The target is ribonuclease H from Panagrolaimus sp. JU765, a member of the enzyme family that cleaves the RNA strand of RNA–DNA hybrids. The site combines one face of a C-terminal helix with neighbouring strands and an acidic loop.

Target sequence: MPIFRNRRGRLVGTVWTDGCCYRNGSGNPKAGYGTYWGDEHYLNSYGPLPSSNATNNRAELYAVYYAINQAIDEGVKYLRIRTDSAYVKNIFTDWIYYWENNGWKNARGHPVKNQRLIKEIMELIDEHIDVDFIHILRDSEKENSEADTLAKMGAKQY

Starting nanobody sequence: QVQLQESGGGLVQAGGSLRLSCKASGITVSDYVMTWYRQAPGKERELVALILRSGTTLTVDSVKGRFTISRDNVQNTVYLEMNNLKPEDTAVYYCNAWDPDTNTDYWGQGTQVTVSS

Predicted starting complex, target first:
Amino acid sequence: MPIFRNRRGRLVGTVWTDGCCYRNGSGNPKAGYGTYWGDEHYLNSYGPLPSSNATNNRAELYAVYYAINQAIDEGVKYLRIRTDSAYVKNIFTDWIYYWENNGWKNARGHPVKNQRLIKEIMELIDEHIDVDFIHILRDSEKENSEADTLAKMGAKQY
Amino acid sequence: QVQLQESGGGLVQAGGSLRLSCKASGITVSDYVMTWYRQAPGKERELVALILRSGTTLTVDSVKGRFTISRDNVQNTVYLEMNNLKPEDTAVYYCNAWDPDTNTDYWGQGTQVTVSS
Repeated sequence: MPIFRNRRGRLVGTVWTDGCCYRNGSGNPKAGYGTYWGDEHYLNSYGPLPSSNATNNRAELYAVYYAINQAIDEGVKYLRIRTDSAYVKNIFTDWIYYWENNGWKNARGHPVKNQRLIKEIMELIDEHIDVDFIHILRDSEKENSEADTLAKMGAKQY
Repeated sequence: QVQLQESGGGLVQAGGSLRLSCKASGITVSDYVMTWYRQAPGKERELVALILRSGTTLTVDSVKGRFTISRDNVQNTVYLEMNNLKPEDTAVYYCNAWDPDTNTDYWGQGTQVTVSS
């Protein structure tokens, strides 16, 4: 049951997200996102990243962004996002609180990478939807393997 | 030696139906992401439908509700059931087997589908 109404009448959802990038760090990276909502679910999605400067980390973030927008469009009020990305988990459970208080600078004093996309995700969460990020081990759940395959399909596109 | 052999193409009037088959040898279809692509003259090859190793299917919006991909593991064959065909569906249809773990592709030779108005 990827989307259902809980005992308090709230519409809740669970999604597996993944991003990938081959030729990461090169002059011509190819990145993709995947969202997996369950077997034969109409929300299962994949696609390329819209930017030519894509990275693995940006693809992971974009998959989260895409899934949150899908959930909002469905009227979901509580979304559980399961990801194998420590980067995503650390951002939204820890690093964001420091960045909000230090002007969005990393430890070396440079602007945090992907700052605009991270802020867009925060705004969606602040205004529309409660999100719980669950960090899972790679290949520990079959659904994550499906999201990984979808992300790779997105990166494969020309 | 891996071989993918498409069949079932032909000439059909608009509104008609065709069933394409892709028979595989040298691989087991359930171990691969199996995909139907199509290529119209002067256009880039485009994905039409896929079936994941789990059996989950995806179809592109332009053919959703009209085309259905399926897999028969006993016959080692993938099908594309095409209904309510339109002239814009005219293309060479290709079967593809893709192993996402090794990034290995195998392609069939293609089968022509021609939809007359």

Numbering is sequential along each chain, with no antibody scheme applied. All structures and outcomes here are computed predictions, and none has been measured.

In the starting binder, CDR2 places Leu50 against target Met153 and Leu58 against target Asn44 and Tyr46, while Ser54, Thr56 and Thr57 hydrogen-bond to target Glu146, Asp39 and Glu40, respectively. From CDR3, Trp98 lies across target Lys152, Met153 and Lys156, and Asp105 forms a salt bridge with that same Lys156. Each variant is compared with its parent, the best design at that point.

V33A, in CDR1, is predicted to be strongly deleterious. Binder Val33 only grazes target Thr149 and Met153, yet with alanine the complex cannot be modelled with confidence. Such light contacts hardly explain the loss, though valine may help support the surrounding loops.

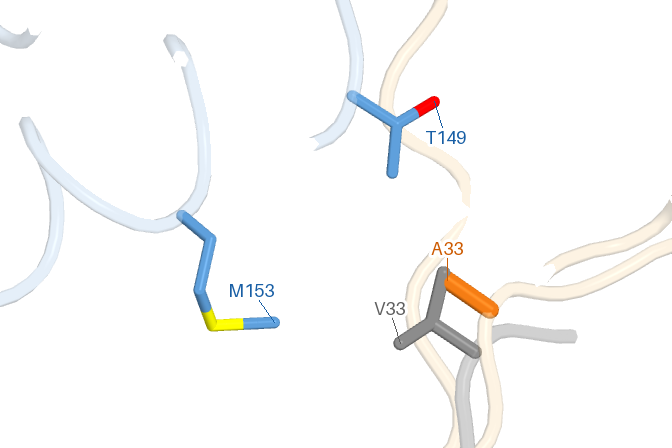
V33A is shown with the old side chain in gray, the new one in orange, and target Thr149 and Met153 in blue. Only one of the repeated predictions is pictured each time, with dashes for its possible hydrogen bonds; the text counts only contacts that most of the models share.

L50Q, in CDR2, gives a large predicted loss. The parent's leucine rests against target Met153, whereas the glutamine variant finds no reliable placement. A polar amide is probably costly to bury against methionine.

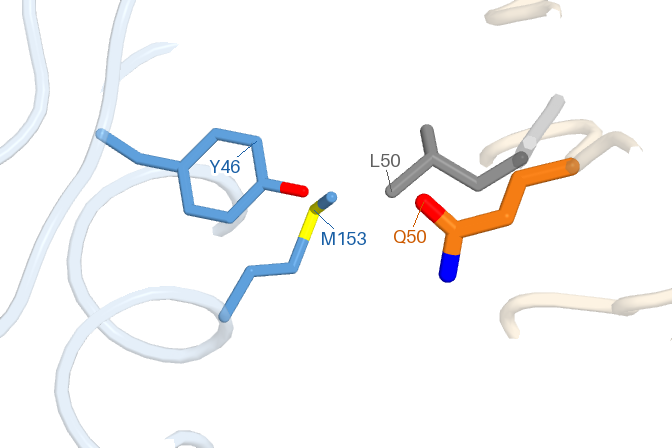
L50Q is shown beside target Tyr46 and Met153.

T57R, also in CDR2, is predicted to be beneficial. Arginine keeps the backbone hydrogen bond to target Glu40, replaces threonine's other hydrogen bond with a salt bridge, and lies along the glutamate. Binder Leu58 also gains contact with target Leu150. A long, positive side chain plausibly suits this acidic loop, and the variant becomes the parent.

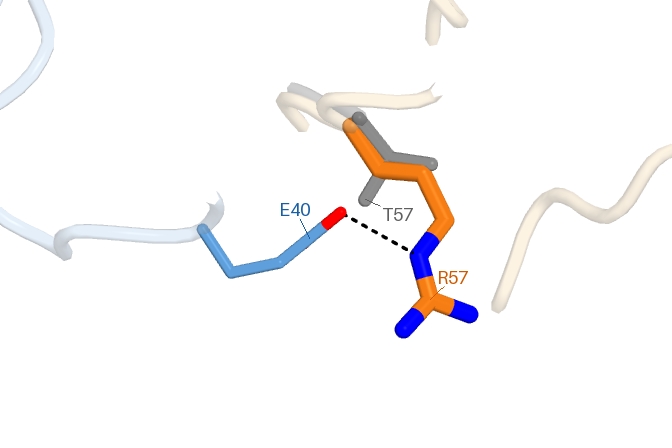
T57R is shown with target Glu40.

L58F, at the adjacent position, brings a predicted loss. Leucine meets target Asn44, Tyr46 and Leu150; phenylalanine retains the asparagine and leucine but loses the tyrosine. The rigid ring may be unable to follow the contour of this surface.

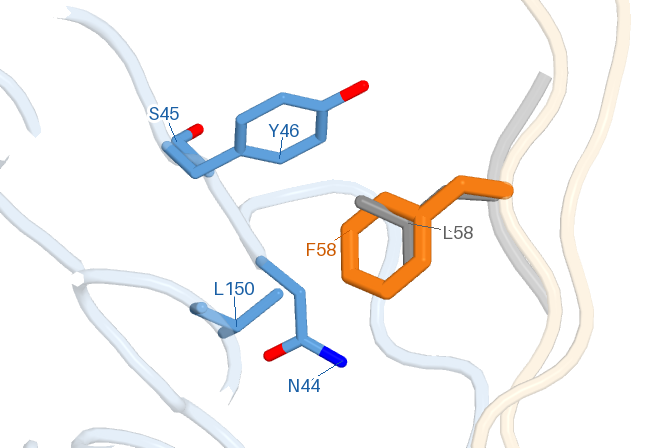
L58F appears among target Asn44, Ser45, Tyr46 and Leu150.

For P100L, in CDR3, the predicted loss is large. Binder Pro100 only brushes target Tyr22, Thr149 and Lys152, but the leucine variant has no dependable binding geometry. Because proline restricts the backbone, its value may lie in shaping the loop.

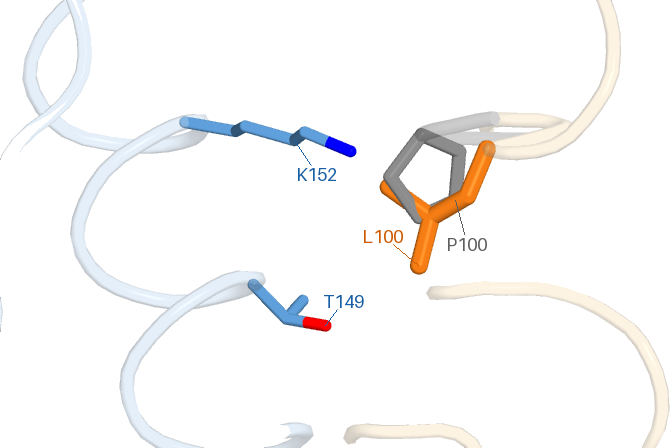
The P100L variant is overlaid on the parent's pose, beside target Thr149 and Lys152.

L58M yields a predicted gain. Methionine touches target Asn44, Tyr46 and Leu150 just as leucine does, so the contacts do not explain the difference, although an unbranched chain might settle more easily here. Met58 is carried forward with Arg57.

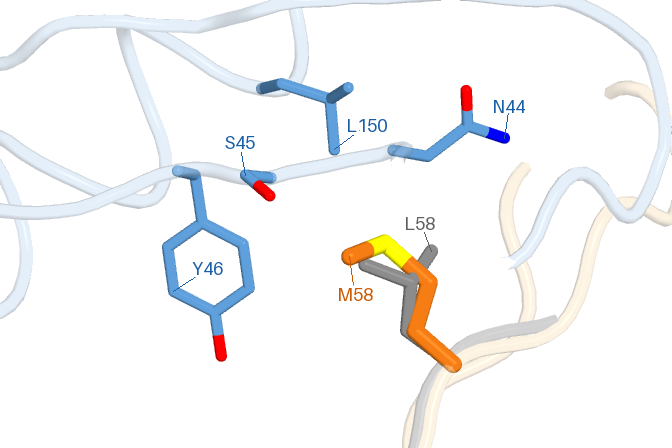
L58M is drawn with target Asn44, Ser45, Tyr46 and Leu150.

W98M, in CDR3, is predicted to be deleterious. Methionine still reaches target Met153 and Lys156 but gives up tryptophan's contact with Lys152, and binder Arg57 no longer lies along target Glu40. A new backbone hydrogen bond from binder Pro100 to target Lys152 and a contact between binder Asn103 and target Tyr22 do not compensate. The broad indole seems to cover the helix better.

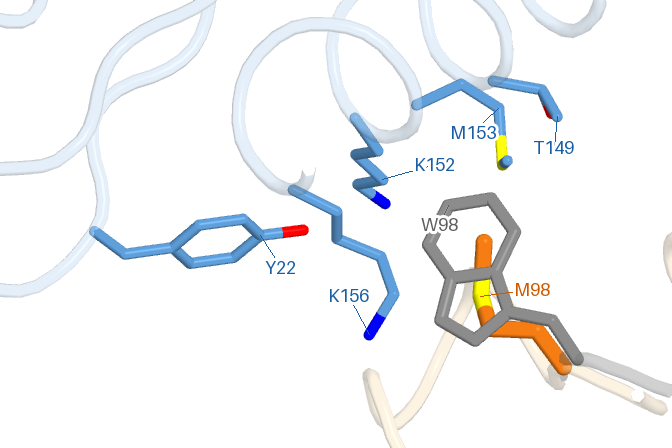
W98M is shown with target Tyr22, Thr149, Lys152, Met153 and Lys156.

With L52P, in CDR2, comes a large predicted loss. The leucine makes only glancing contact with target Glu146, Thr149 and Leu150, and the proline variant cannot be placed with confidence. Proline removes a backbone NH and limits backbone angles, which may distort a loop that supplies much of the interface.

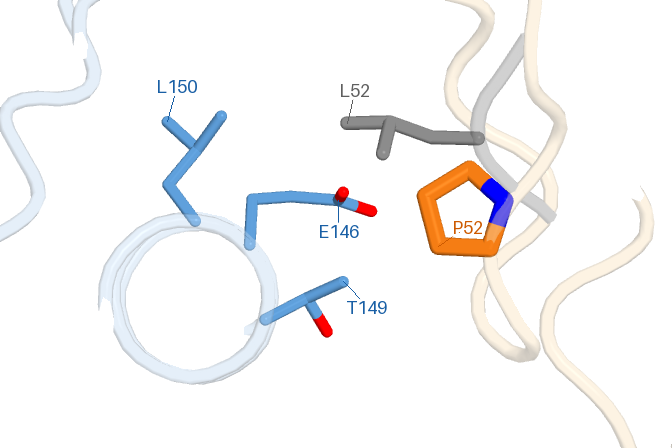
L52P appears beside target Glu146, Thr149 and Leu150.

T35W, in CDR1, is predicted to be deleterious. Threonine scarcely reaches target Met153, while tryptophan presses against it. Binder Pro100 also gains contacts with target Tyr22 and Lys152, and binder Asp101 forms a salt bridge with that lysine. These additions leave the loss unexplained; accommodating the bulky ring may carry a cost of its own.

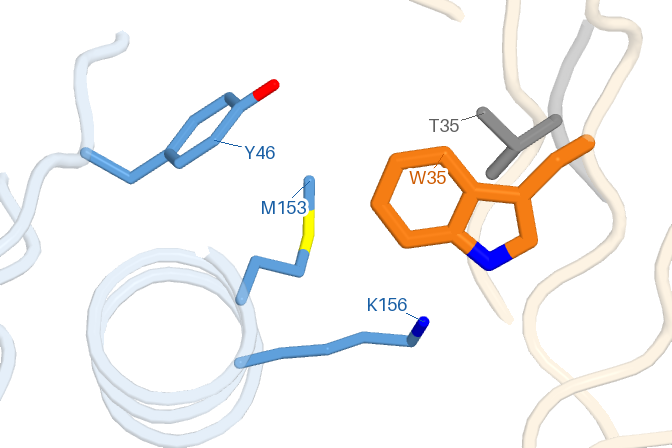
T35W is drawn with target Tyr46, Met153 and Lys156.

V33Q produces a large predicted loss. Valine's light touch on target Thr149 and Met153 gives way to an uncertain placement of the whole binder. Since both the smaller alanine and the longer, polar glutamine fare badly, valine's compact, branched hydrophobic shape appears to matter.

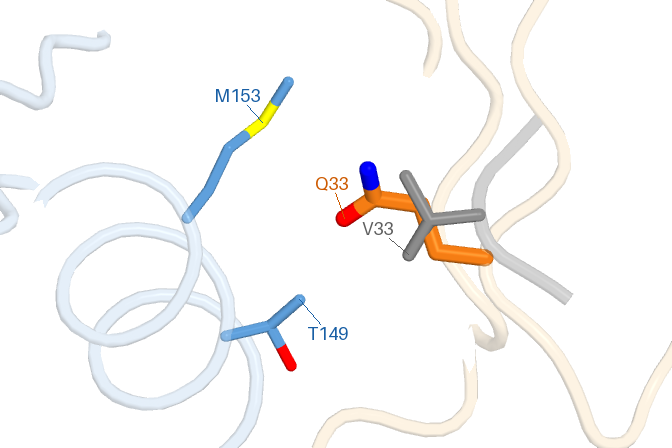
V33Q is shown near target Thr149 and Met153.

M58W is predicted to be strongly deleterious. Tryptophan keeps methionine's contact with target Tyr46 but loses Asn44 and Leu150. Binder Leu50 also leaves target Tyr46, and binder Arg57 loses its backbone hydrogen bond and close packing with target Glu40. The large ring probably displaces CDR2, outweighing new CDR3 contacts with target Tyr22 and Lys152.

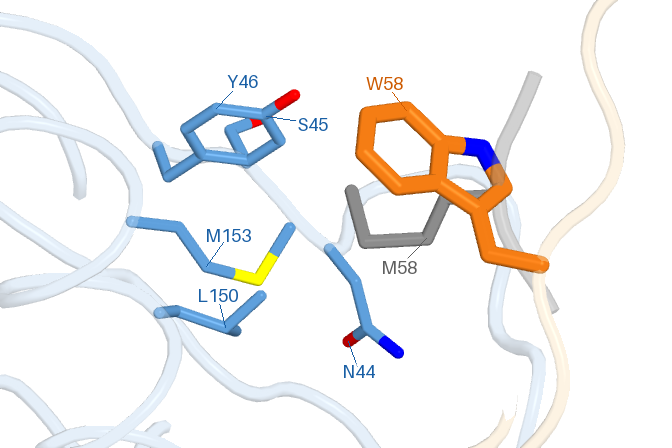
M58W appears among target Asn44, Ser45, Tyr46, Leu150 and Met153.

L50F gives a large predicted gain. In the parent, leucine meets target Tyr46 and Met153; phenylalanine keeps these and extends to Leu150. Around it, binder Leu47 in the framework engages target Tyr46, and binder Leu52 settles against target Glu146 and Thr149. The ring appears to fill the hydrophobic patch between strand and helix more completely, consistent with glutamine's poor showing here. Phe50 joins Arg57 and Met58 in the parent.

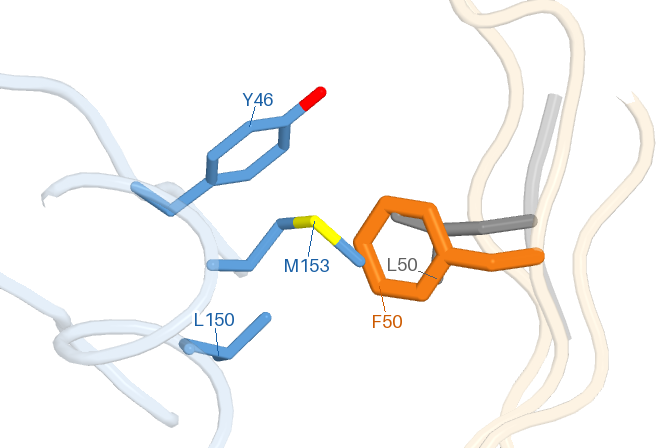
L50F is shown with target Tyr46, Leu150 and Met153.

R57Y leads to a predicted loss. Tyrosine still leans on target Glu40, but without the salt bridge or backbone hydrogen bond. Binder Leu47, Met58 and Pro100 also lose interactions with target Tyr46, Leu150 and Lys152, respectively. Packing alone seems a poor substitute for polar pairing with the glutamate.

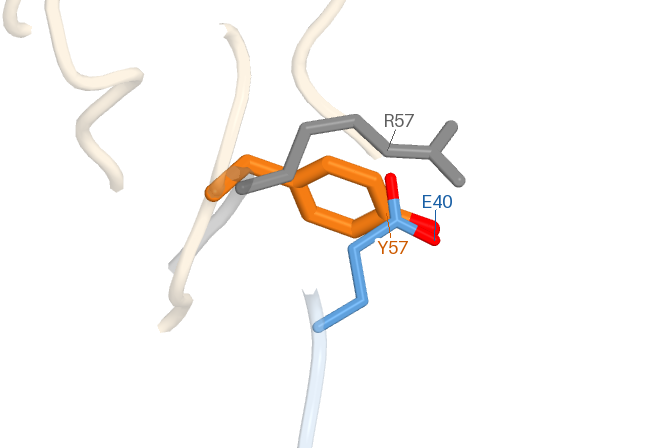
R57Y is drawn beside target Glu40.

W98E is predicted to be strongly deleterious. Glutamate forms a salt bridge with target Lys156 but surrenders tryptophan's coverage of Lys152, Met153 and Lys156. Target Thr149 gains contact with binder Val33 while losing binder Arg53 and Pro100, and the backbone hydrogen bond from binder Arg57 to target Glu40 disappears. Lysines have long hydrocarbon stems, and this position apparently does better by covering them than by matching their charge.

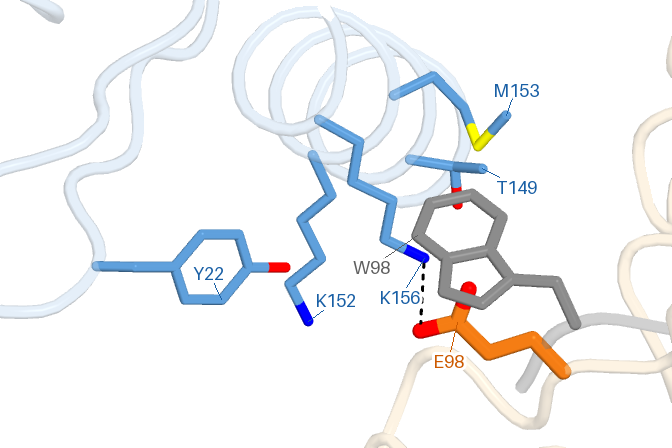
W98E appears with target Tyr22, Thr149, Lys152, Met153 and Lys156.

D101A, in CDR3, is predicted to be neutral. It removes a negative charge close to target Asp148, leaving an alanine that just skims target Lys152, while binder Pro100 loses contact with target Thr149. Either the repulsion is minor or its relief is offset. The parent keeps Asp101.

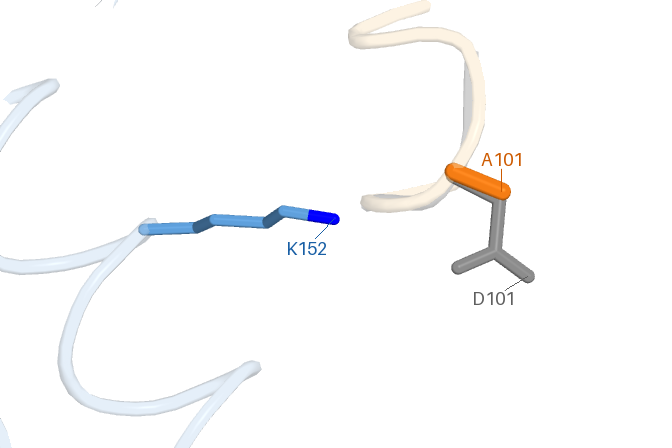
D101A is shown near target Lys152.

M58L makes essentially no predicted difference. Leucine retains the contacts with target Asn44, Tyr46 and Leu150, although binder Leu47 parts from that tyrosine. Methionine's earlier advantage is no longer evident, perhaps because binder Phe50 now engages the same patch. Met58 stays in the parent.

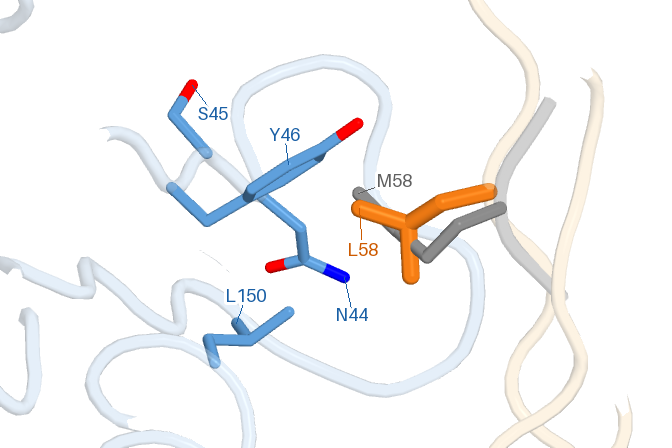
M58L is drawn among target Asn44, Ser45, Tyr46 and Leu150.

M58T is predicted to be deleterious. Threonine loses target Asn44 and Leu150 and only just reaches Tyr46, which also loses its contact with binder Leu47. This side chain is probably too short and polar to span the patch, and the parent is unchanged.

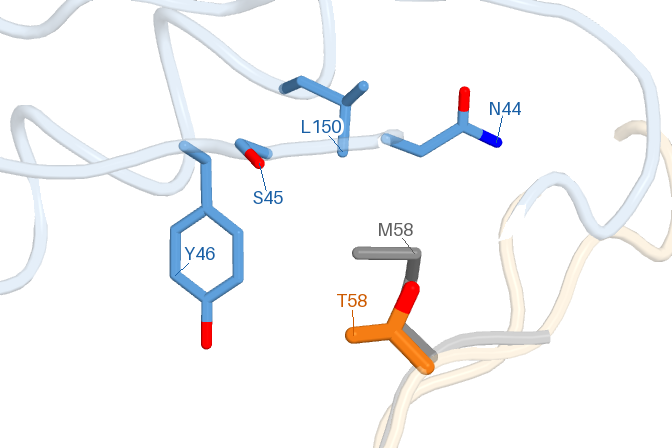
M58T is shown with target Asn44, Ser45, Tyr46 and Leu150.

The best design overall is L50F/T57R/L58M, a large predicted gain over the start, with a confidently modelled interface.

Final sequence: QVQLQESGGGLVQAGGSLRLSCKASGITVSDYVMTWYRQAPGKERELVAFILRSGTRMTVDSVKGRFTISRDNVQNTVYLEMNNLKPEDTAVYYCNAWDPDTNTDYWGQGTQVTVSS

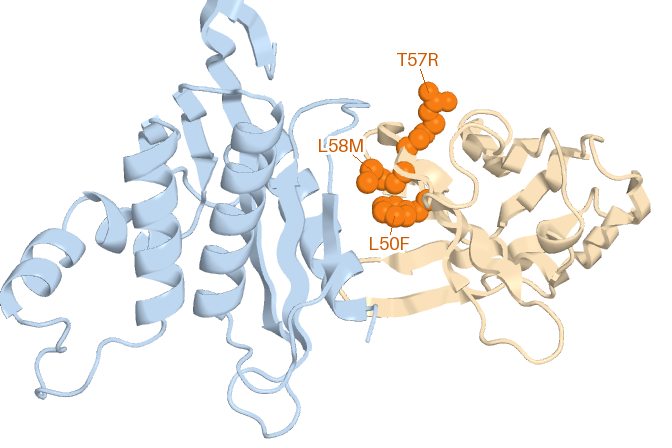
The final complex shows the target in pale blue and the binder in pale orange, with the L50F/T57R/L58M side chains as orange spheres.

The predictions favor a binder that covers the hydrophobic surface of target Tyr46, Leu150 and Met153 and meets the surrounding charges with polar partners. In CDR2, that means phenylalanine at 50, arginine at 57 to pair with target Glu40, and a medium-sized, nonaromatic hydrophobe at 58, where methionine and leucine are comparable once Phe50 is present. In CDR3, they favor the broad ring of Trp98 across target Lys152, Met153 and Lys156. Binder Arg53, Ser54, Thr56 and Asp105 add polar contacts, though their importance is untested, and position 101 tolerates alanine.

The predictions also favor keeping binder Val33, Leu52 and Pro100, whose substitution is costly even when their contacts look slight. The choices to avoid are tryptophan at 35, a polar amide at 50, proline at 52, tyrosine in place of the charge at 57, aromatic or short polar residues at 58, and a slimmer or acidic side chain at 98.